Biochemist: The target is peptide methionine sulfoxide reductase MsrB from Gammaproteobacteria: MSKEGWKGPLSAAAEAVTQQGATERPFTGEYLHEDRPGVYHCVVCGQALFMSETKFDAGCGWPSFFEAVSSGAVRYLKDTSHGMIRTEIRCGNCDAHLGHVFDDGPAPTGQRYCLNSVALSFEPLS

The starting minibinder is: GPTREDVLRVLYGGYSRKLVENLKKFVRSMSKKEQRELLVEIFKDLGVDDPEEYVDVFEKYLEQ

Structure prediction before any mutation:
């Protein structure tokens, strides 16, 4: 049976990403070029994770944000796969895998939260 | 197939420039076979459709 998400059953891709740590195919994500004002929620539990105001174009294959909505919105874990160290980020409420964070982001934070679109559900302000 | 720019955007996006530089140093100590096997797994983990095409392009970049 598929896993239920915030707004119904998760797609196969969303389930693979959030529950099994898969990475969404680069350049294909729904929110890669999303520019409308709004809030990005965890696709599984609906917790607010990122605001559109912190989204920026990193020139890569996945949507990027320089700041989460609050310090508890995401959880940070060490990822040592392939002999390299990255910082995985998960939803702070439901532990869904979201992506990774790097210290090569822009001011003001210097952070680049690199997210899988299928792990997010966008709520536009208008 | 992917261009050099596509391959680098994906790699720098899914890692960082710093980690990619560390990867380049790390693979130099490996046999060509071991190097290719690792790189295929890395691009597979980055979700690309054809990881071997990505590795072909990246290996040419390494030789420069």
């Amino acid at each position: 049976m598929s896993k239920e998400g915030w707004k119904g059953p998760l797609s196969a891709a969303a389930e693979a990403v959030t529950q099994q740590g898969a990475t969404e195919r680069p350049f294909t994500g729904e929110y890669l070029h999303e520019d409308r004002p709004g809030v990005y929620h965890c696709v599984v539990c609906g917790q607010a994770l990122f605001m559109s105001e912190t989204k920026f174009d990193a020139g890569c294959g996945w949507p990027s944000f320089f700041e989460a909505v609050s310090s508890g919105a995401v959880r940070y874990l060490k990822d040592t796969s392939h002999g390299m160290i990255r910082t995985e980020i998960r939803c702070g409420n439901c532990d869904a895998h979201l992506g990774h964070v790097f210290d090569d982001g822009p001011a003001p934070t210097g952070q680049r939260y690199c997210l899988n679109s299928v792990a997010l559900s966008f709520e536009p302000l208008s | 197939g992917p261009t050099r720019e596509d391959v680098l955007r994906v790699l720098y996006g899914g890692y960082s420039r710093k980690l990619v530089e560390n990867l380049k140093k790390f693979v130099r100590s490996m046999s060509k076979k071991e190097q290719r096997e690792l790189l295929v797994e890395i691009f597979k983990d980055l979700g690309v459709d054809d990881p071997e095409e990505y590795v072909d392009v990246f290996e040419k970049y390494l030789e420069q």

All structures and binding effects here are computed predictions, untested by experiment.

Does changing binder Val10 to Tyr and Tyr15 to Ile weaken or strengthen binding?

Structural biologist: It greatly weakens predicted binding. In helix 1, Val10 rests against target Pro26, Phe27 and Trp62, and Tyr15 against target Met84 and Arg86. The mutant has no reliable pose, and either substitution could be responsible.

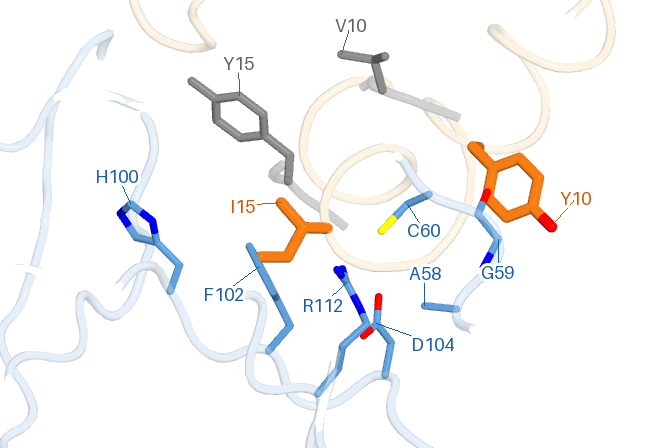
Val10 to Tyr and Tyr15 to Ile, old side chains gray and new orange, with target residues including Cys60 and Phe102 in blue. Here and below, any dashes link polar atoms that lie close in one sampled model; the text counts only contacts that most of the models share.

Biochemist: Should I expect Gly14 to Trp with Leu46 to Ile to boost binding?

Structural biologist: No, expect a decline. Trp14 keeps glycine's backbone hydrogen bond to target Arg86 and reaches target Thr23, Trp62 and Cys114, while Ile46 in helix 3 still meets Trp62. Binder Leu23 loses target Met84, however, so the added contacts may come with a poorer fit.

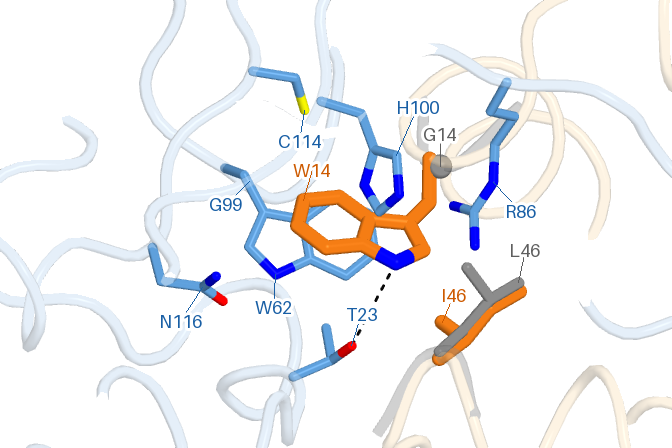
Gly14 to Trp and Leu46 to Ile, with target Thr23, Trp62, Arg86 and Cys114.

Biochemist: Does Leu46 to Gln with Gly47 to Gln retain less affinity than the best design so far?

Structural biologist: Yes, far less is predicted, with no dependable placement. Leu46 lies against target Trp62, and loop residue Gly47 grazes target Thr23, Arg25 and Pro26. A polar amide may suit that ring poorly, or the loop may need glycine's flexibility.

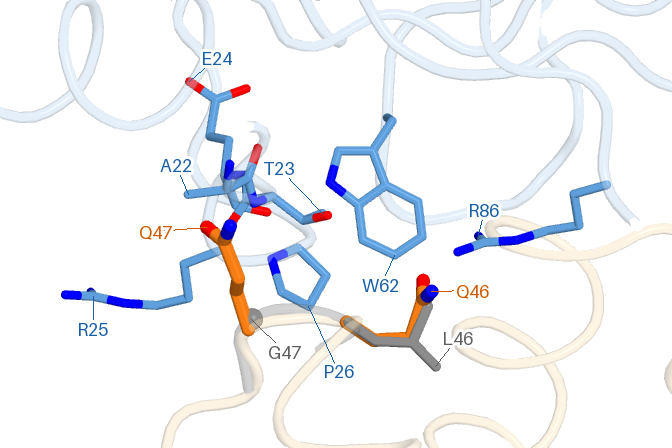
Leu46 to Gln and Gly47 to Gln, with target Thr23, Pro26 and Trp62.

Biochemist: Explain what Tyr12 to Ser with Asn22 to Gln does.

Structural biologist: It enhances predicted binding, and both substitutions carry forward. Position 12 hydrogen-bonds to target Arg112 through its backbone with either side chain. In helix 2, the longer Gln22 just reaches target Met84, where Asn22 has no lasting contact. These small differences hardly explain the gain.

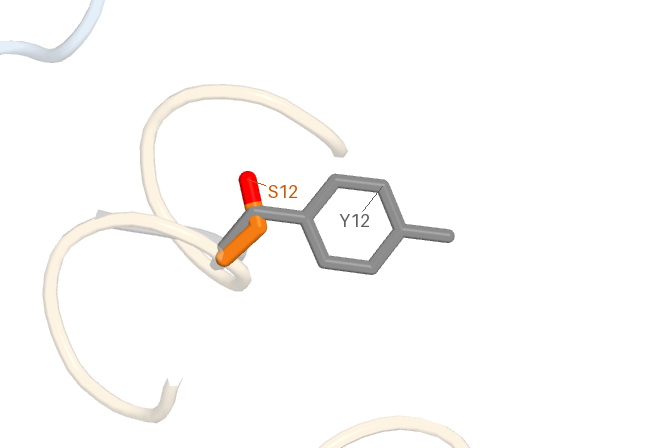
Tyr12 to Ser on the binder.

Biochemist: Does Arg9 to Tyr with Glu41 to Ile match, exceed or fall short of the best design so far?

Structural biologist: It falls far short in the prediction, without a settled pose. Arg9 only brushes target Phe27, Gly59 and Cys60, and Glu41 target His82, so the old contacts leave the cause unclear.

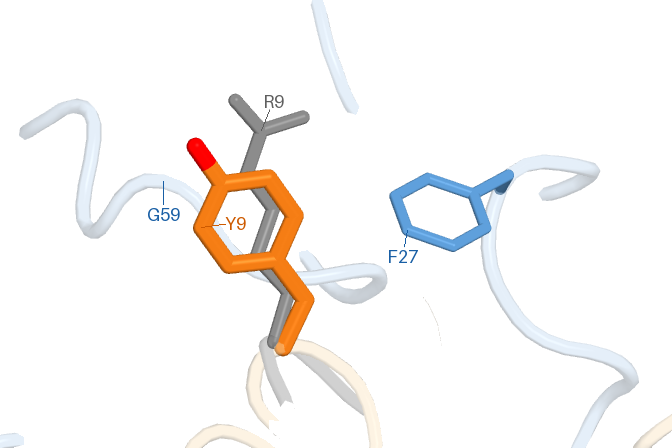
Arg9 to Tyr, with target Phe27 and Gly59.

Biochemist: Does Phe26 to Asn with Ile42 to Tyr weaken or strengthen binding?

Structural biologist: It weakens modelled binding. Asn26 gives up phenylalanine's contact with target Gly83. Tyr42 stays against target His82, adding a hydrogen bond to its backbone and contact with Met84, but binder Leu38 loses His82. The lost nonpolar packing may outweigh the additions.

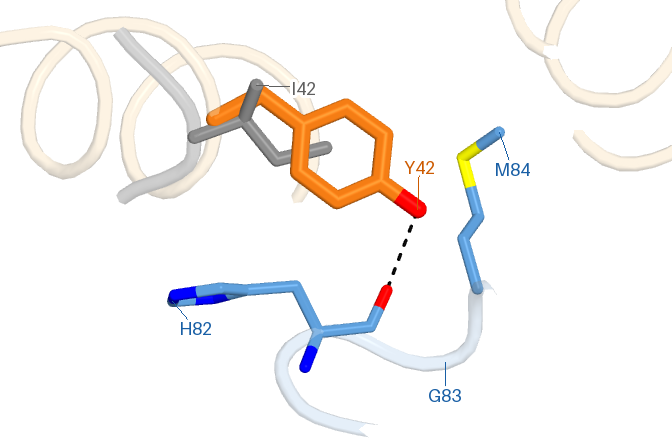
Ile42 to Tyr, with target His82, Gly83 and Met84.

Biochemist: Should Gly13 to Gln with Tyr15 to Thr boost binding?

Structural biologist: No, expect a steep decline, with no trustworthy pose. Gly13's backbone bonds to target Arg112, an approach that a side chain might obstruct. Threonine may also be too small to replace Tyr15's ring against target Met84 and Arg86.

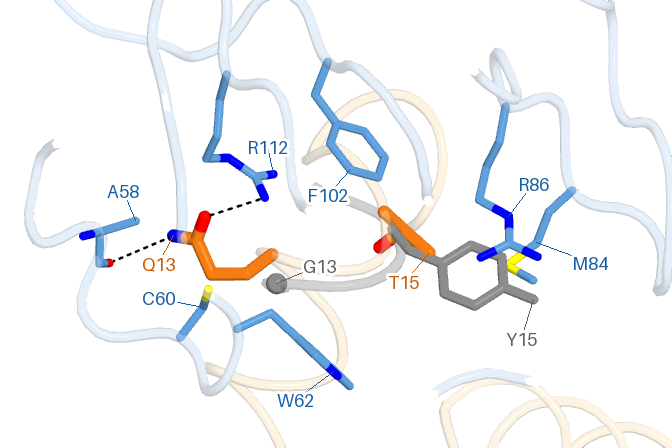
Gly13 to Gln and Tyr15 to Thr, with target Met84, Arg86 and Arg112.

Biochemist: Does the mutant with Phe26 to Met and Glu41 to Ser retain less affinity?

Structural biologist: No, it is predicted to hold more, and becomes the best design so far. Met26 preserves nonpolar contact with target Gly83. Ser41 hydrogen-bonds to target His82, which glutamate only skims, and binder Leu19 gains target Arg86. Either substitution could contribute.

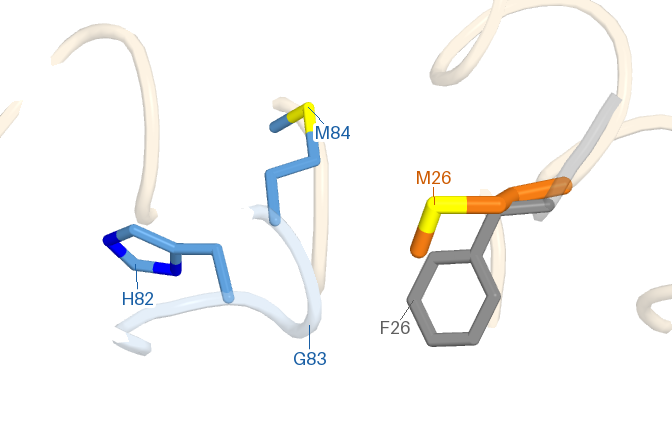
Phe26 to Met, with target His82, Gly83 and Met84.

Biochemist: What does Leu8 to Phe with Leu38 to Tyr do?

Structural biologist: It severely impairs predicted binding, leaving the placement uncertain. Leu38 in helix 3 leans on target His82, whereas Leu8 makes no consistent target contact. A ring at position 8 might disturb the binder's own packing.

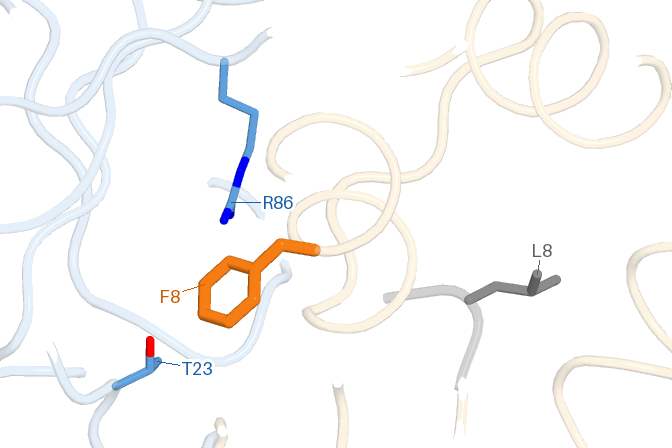
Leu8 to Phe, with target Thr23 and Arg86.

Biochemist: How does Arg9 to Gln with Leu46 to Ile compare with the best design so far?

Structural biologist: Its computed binding falls short. Gln9 keeps target Gly59, bonds to its backbone and adds target Phe27. Ile46 still touches target Trp62, but binder Val10 loses that ring. Isoleucine's different branching may unsettle this hydrophobic cluster, though its effect isn't isolated.

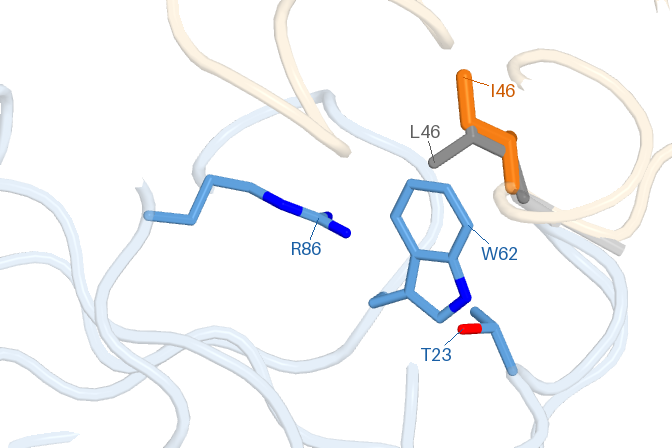
Leu46 to Ile, with target Thr23, Trp62 and Arg86.

Biochemist: Does Gly14 to Gln with Ser41 to Glu weaken or strengthen binding?

Structural biologist: It sharply weakens predicted binding. Gln14 adds a side-chain hydrogen bond to target Arg86 and meets target Trp62, which binder Leu46 loses. Glu41 forfeits serine's bond to target His82. As with tryptophan, a side chain at 14 may crowd the interface.

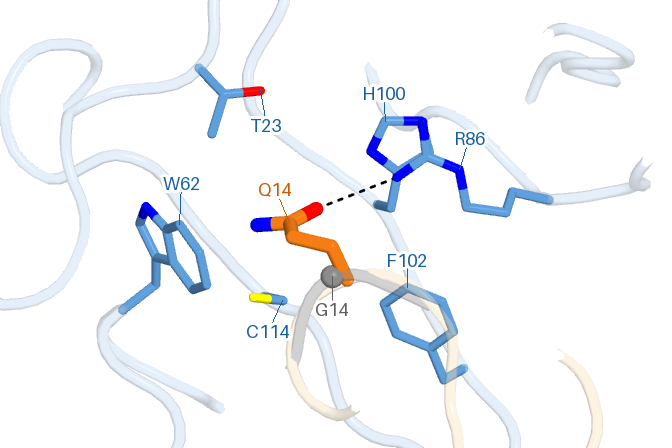
Gly14 to Gln, with target Trp62 and Arg86.

Biochemist: Should I expect a boost from Ser29 to Lys with Leu38 to Tyr?

Structural biologist: No, expect about the same binding, so neither is kept. Position 29 stays off the interface, while Tyr38 maintains leucine's contact with target His82 and bonds to its backbone. This tolerance points toward Phe8 as the problem in the earlier pairing.

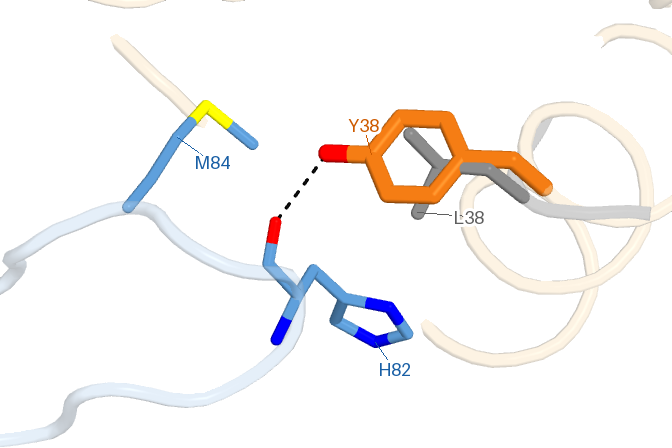
Leu38 to Tyr, with target His82 and Met84.

Biochemist: Does Leu19 to Gln with Leu38 to Tyr retain less affinity?

Structural biologist: No, predicted affinity is about equal, and neither is adopted. Gln19 keeps target Met84 and trades target Arg86 for a hydrogen bond to the Ile85 backbone. Tyr38 again bonds to target His82, while binder Asp45 loses its bond there. Gains and losses may cancel.

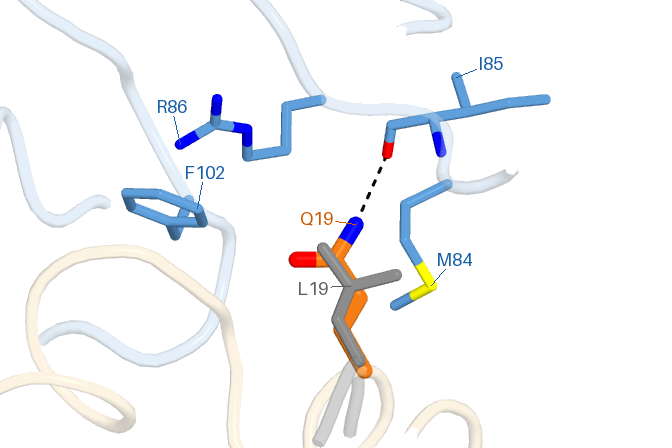
Leu19 to Gln, with target Met84, Ile85 and Arg86.

Biochemist: Explain what Tyr15 to Phe with Val48 to Gln does.

Structural biologist: It greatly impairs modelled binding. Phe15 still lies against target Met84 and Arg86, and Gln48 against target Pro26, but binder Asp49 loses its packing against target Arg25. The missing hydroxyl or the more polar loop could matter, though the contacts don't explain so large a drop.

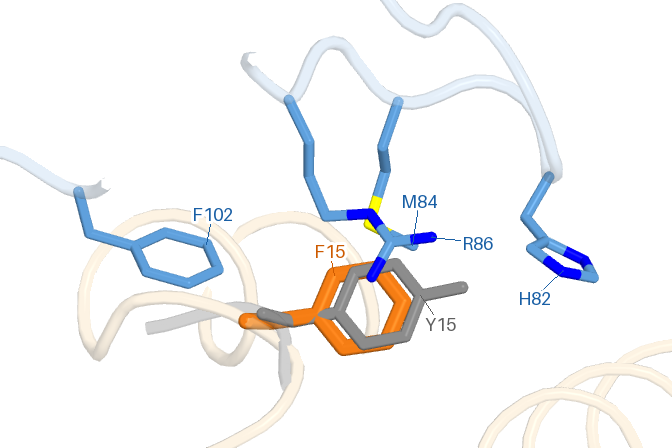
Tyr15 to Phe, with target Met84, Arg86 and Phe102.

Biochemist: Does Ser12 to Tyr with Ser41 to Glu match, exceed or trail the best design so far?

Structural biologist: It roughly matches it in predicted binding, and the serines stay. Tyr12 keeps the backbone bond to target Arg112, while Glu41 loses the bond to target His82. Both restore starting residues, suggesting that Gln22 and Met26 account for much of the earlier gains.

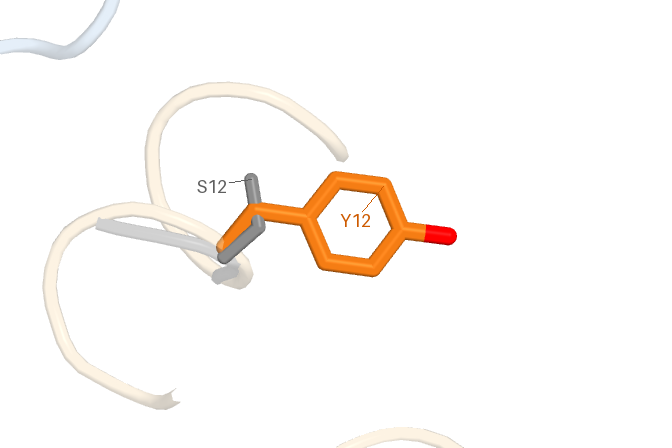
Ser12 to Tyr on the binder.

Biochemist: Does Ser41 to Tyr with Leu46 to Tyr weaken or strengthen binding?

Structural biologist: It weakens predicted binding drastically, and no clear pose emerges. Large rings may not fit where serine bonds to target His82 or where leucine nestles against target Trp62.

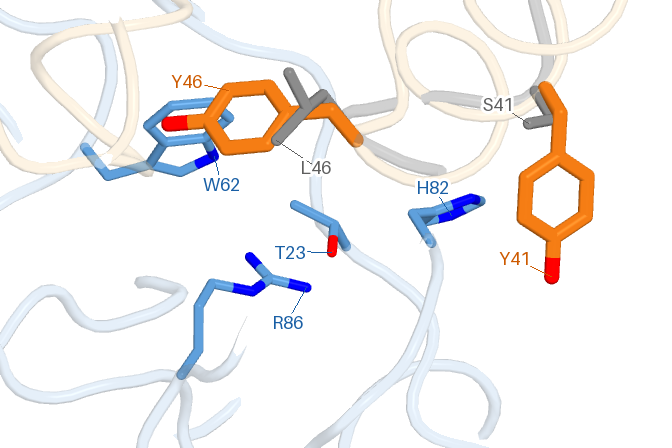
Ser41 to Tyr and Leu46 to Tyr, with target Trp62 and His82.

Biochemist: Should Arg17 to Lys with Leu38 to His boost binding?

Structural biologist: No, expect a large decline and an unresolved pose. Arg17 only grazes target Asp104, and lysine keeps its charge. Histidine may pack against target His82 less well than leucine or tyrosine, but the cause is uncertain.

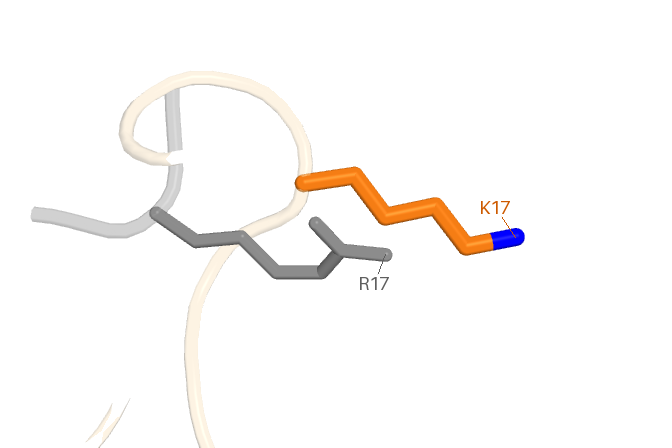
Arg17 to Lys on the binder.

Biochemist: Does Arg9 to Met with Leu46 to Tyr retain less affinity?

Structural biologist: Yes, much less is predicted, with no credible placement. Arg9 contacts target Gly59, and Leu46 target Trp62. Every mutant replacing Leu46 fares worse, suggesting that leucine's shape matters, although each carries another substitution.

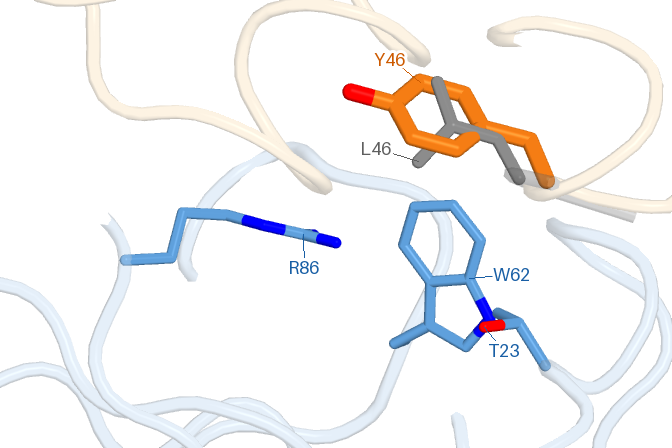
Leu46 to Tyr, with target Thr23, Trp62 and Arg86.

Biochemist: Which design is best overall?

Structural biologist: The one combining Tyr12 to Ser, Asn22 to Gln, Phe26 to Met and Glu41 to Ser. It has a confidently modelled interface and is predicted to bind far better than the start: GPTREDVLRVLSGGYSRKLVEQLKKMVRSMSKKEQRELLVSIFKDLGVDDPEEYVDVFEKYLEQ

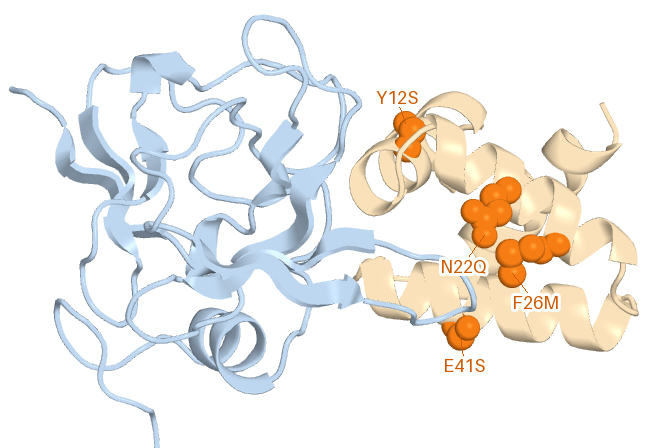
The final complex, target pale blue and binder pale orange, with substituted side chains as orange spheres.

Biochemist: What does this target want from a binder?

Structural biologist: The predictions favor compact aliphatic side chains at binder Val10, Leu46 and Val48 against the target's Pro26, Phe27 and Trp62 patch, with acidic Asp49 nearby pairing with target Arg25. Binder positions 12 to 14 offer backbone hydrogen bonds to target Arg112 and Arg86, with glycine favored at 13 and 14.

Along the target loop from His82 to Met84, binder Tyr15, Leu19 and Leu23 cover Met84. Binder Gln22 bonds to the Gly83 backbone in the final model, beside nonpolar Met26. Binder Leu38 and Ile42 pack against His82, while Ser41 and Asp45 hydrogen-bond to it.

Positions 12, 19, 29, 38 and 41 tolerate some change. Paired substitutions make individual blame tentative, but the predictions argue against enlarging Leu8, Val10 or those glycines, replacing Arg9, Tyr15 or Leu46, or making positions 26 and 48 polar. Extra hydrogen bonds appear to offer little when existing packing is lost.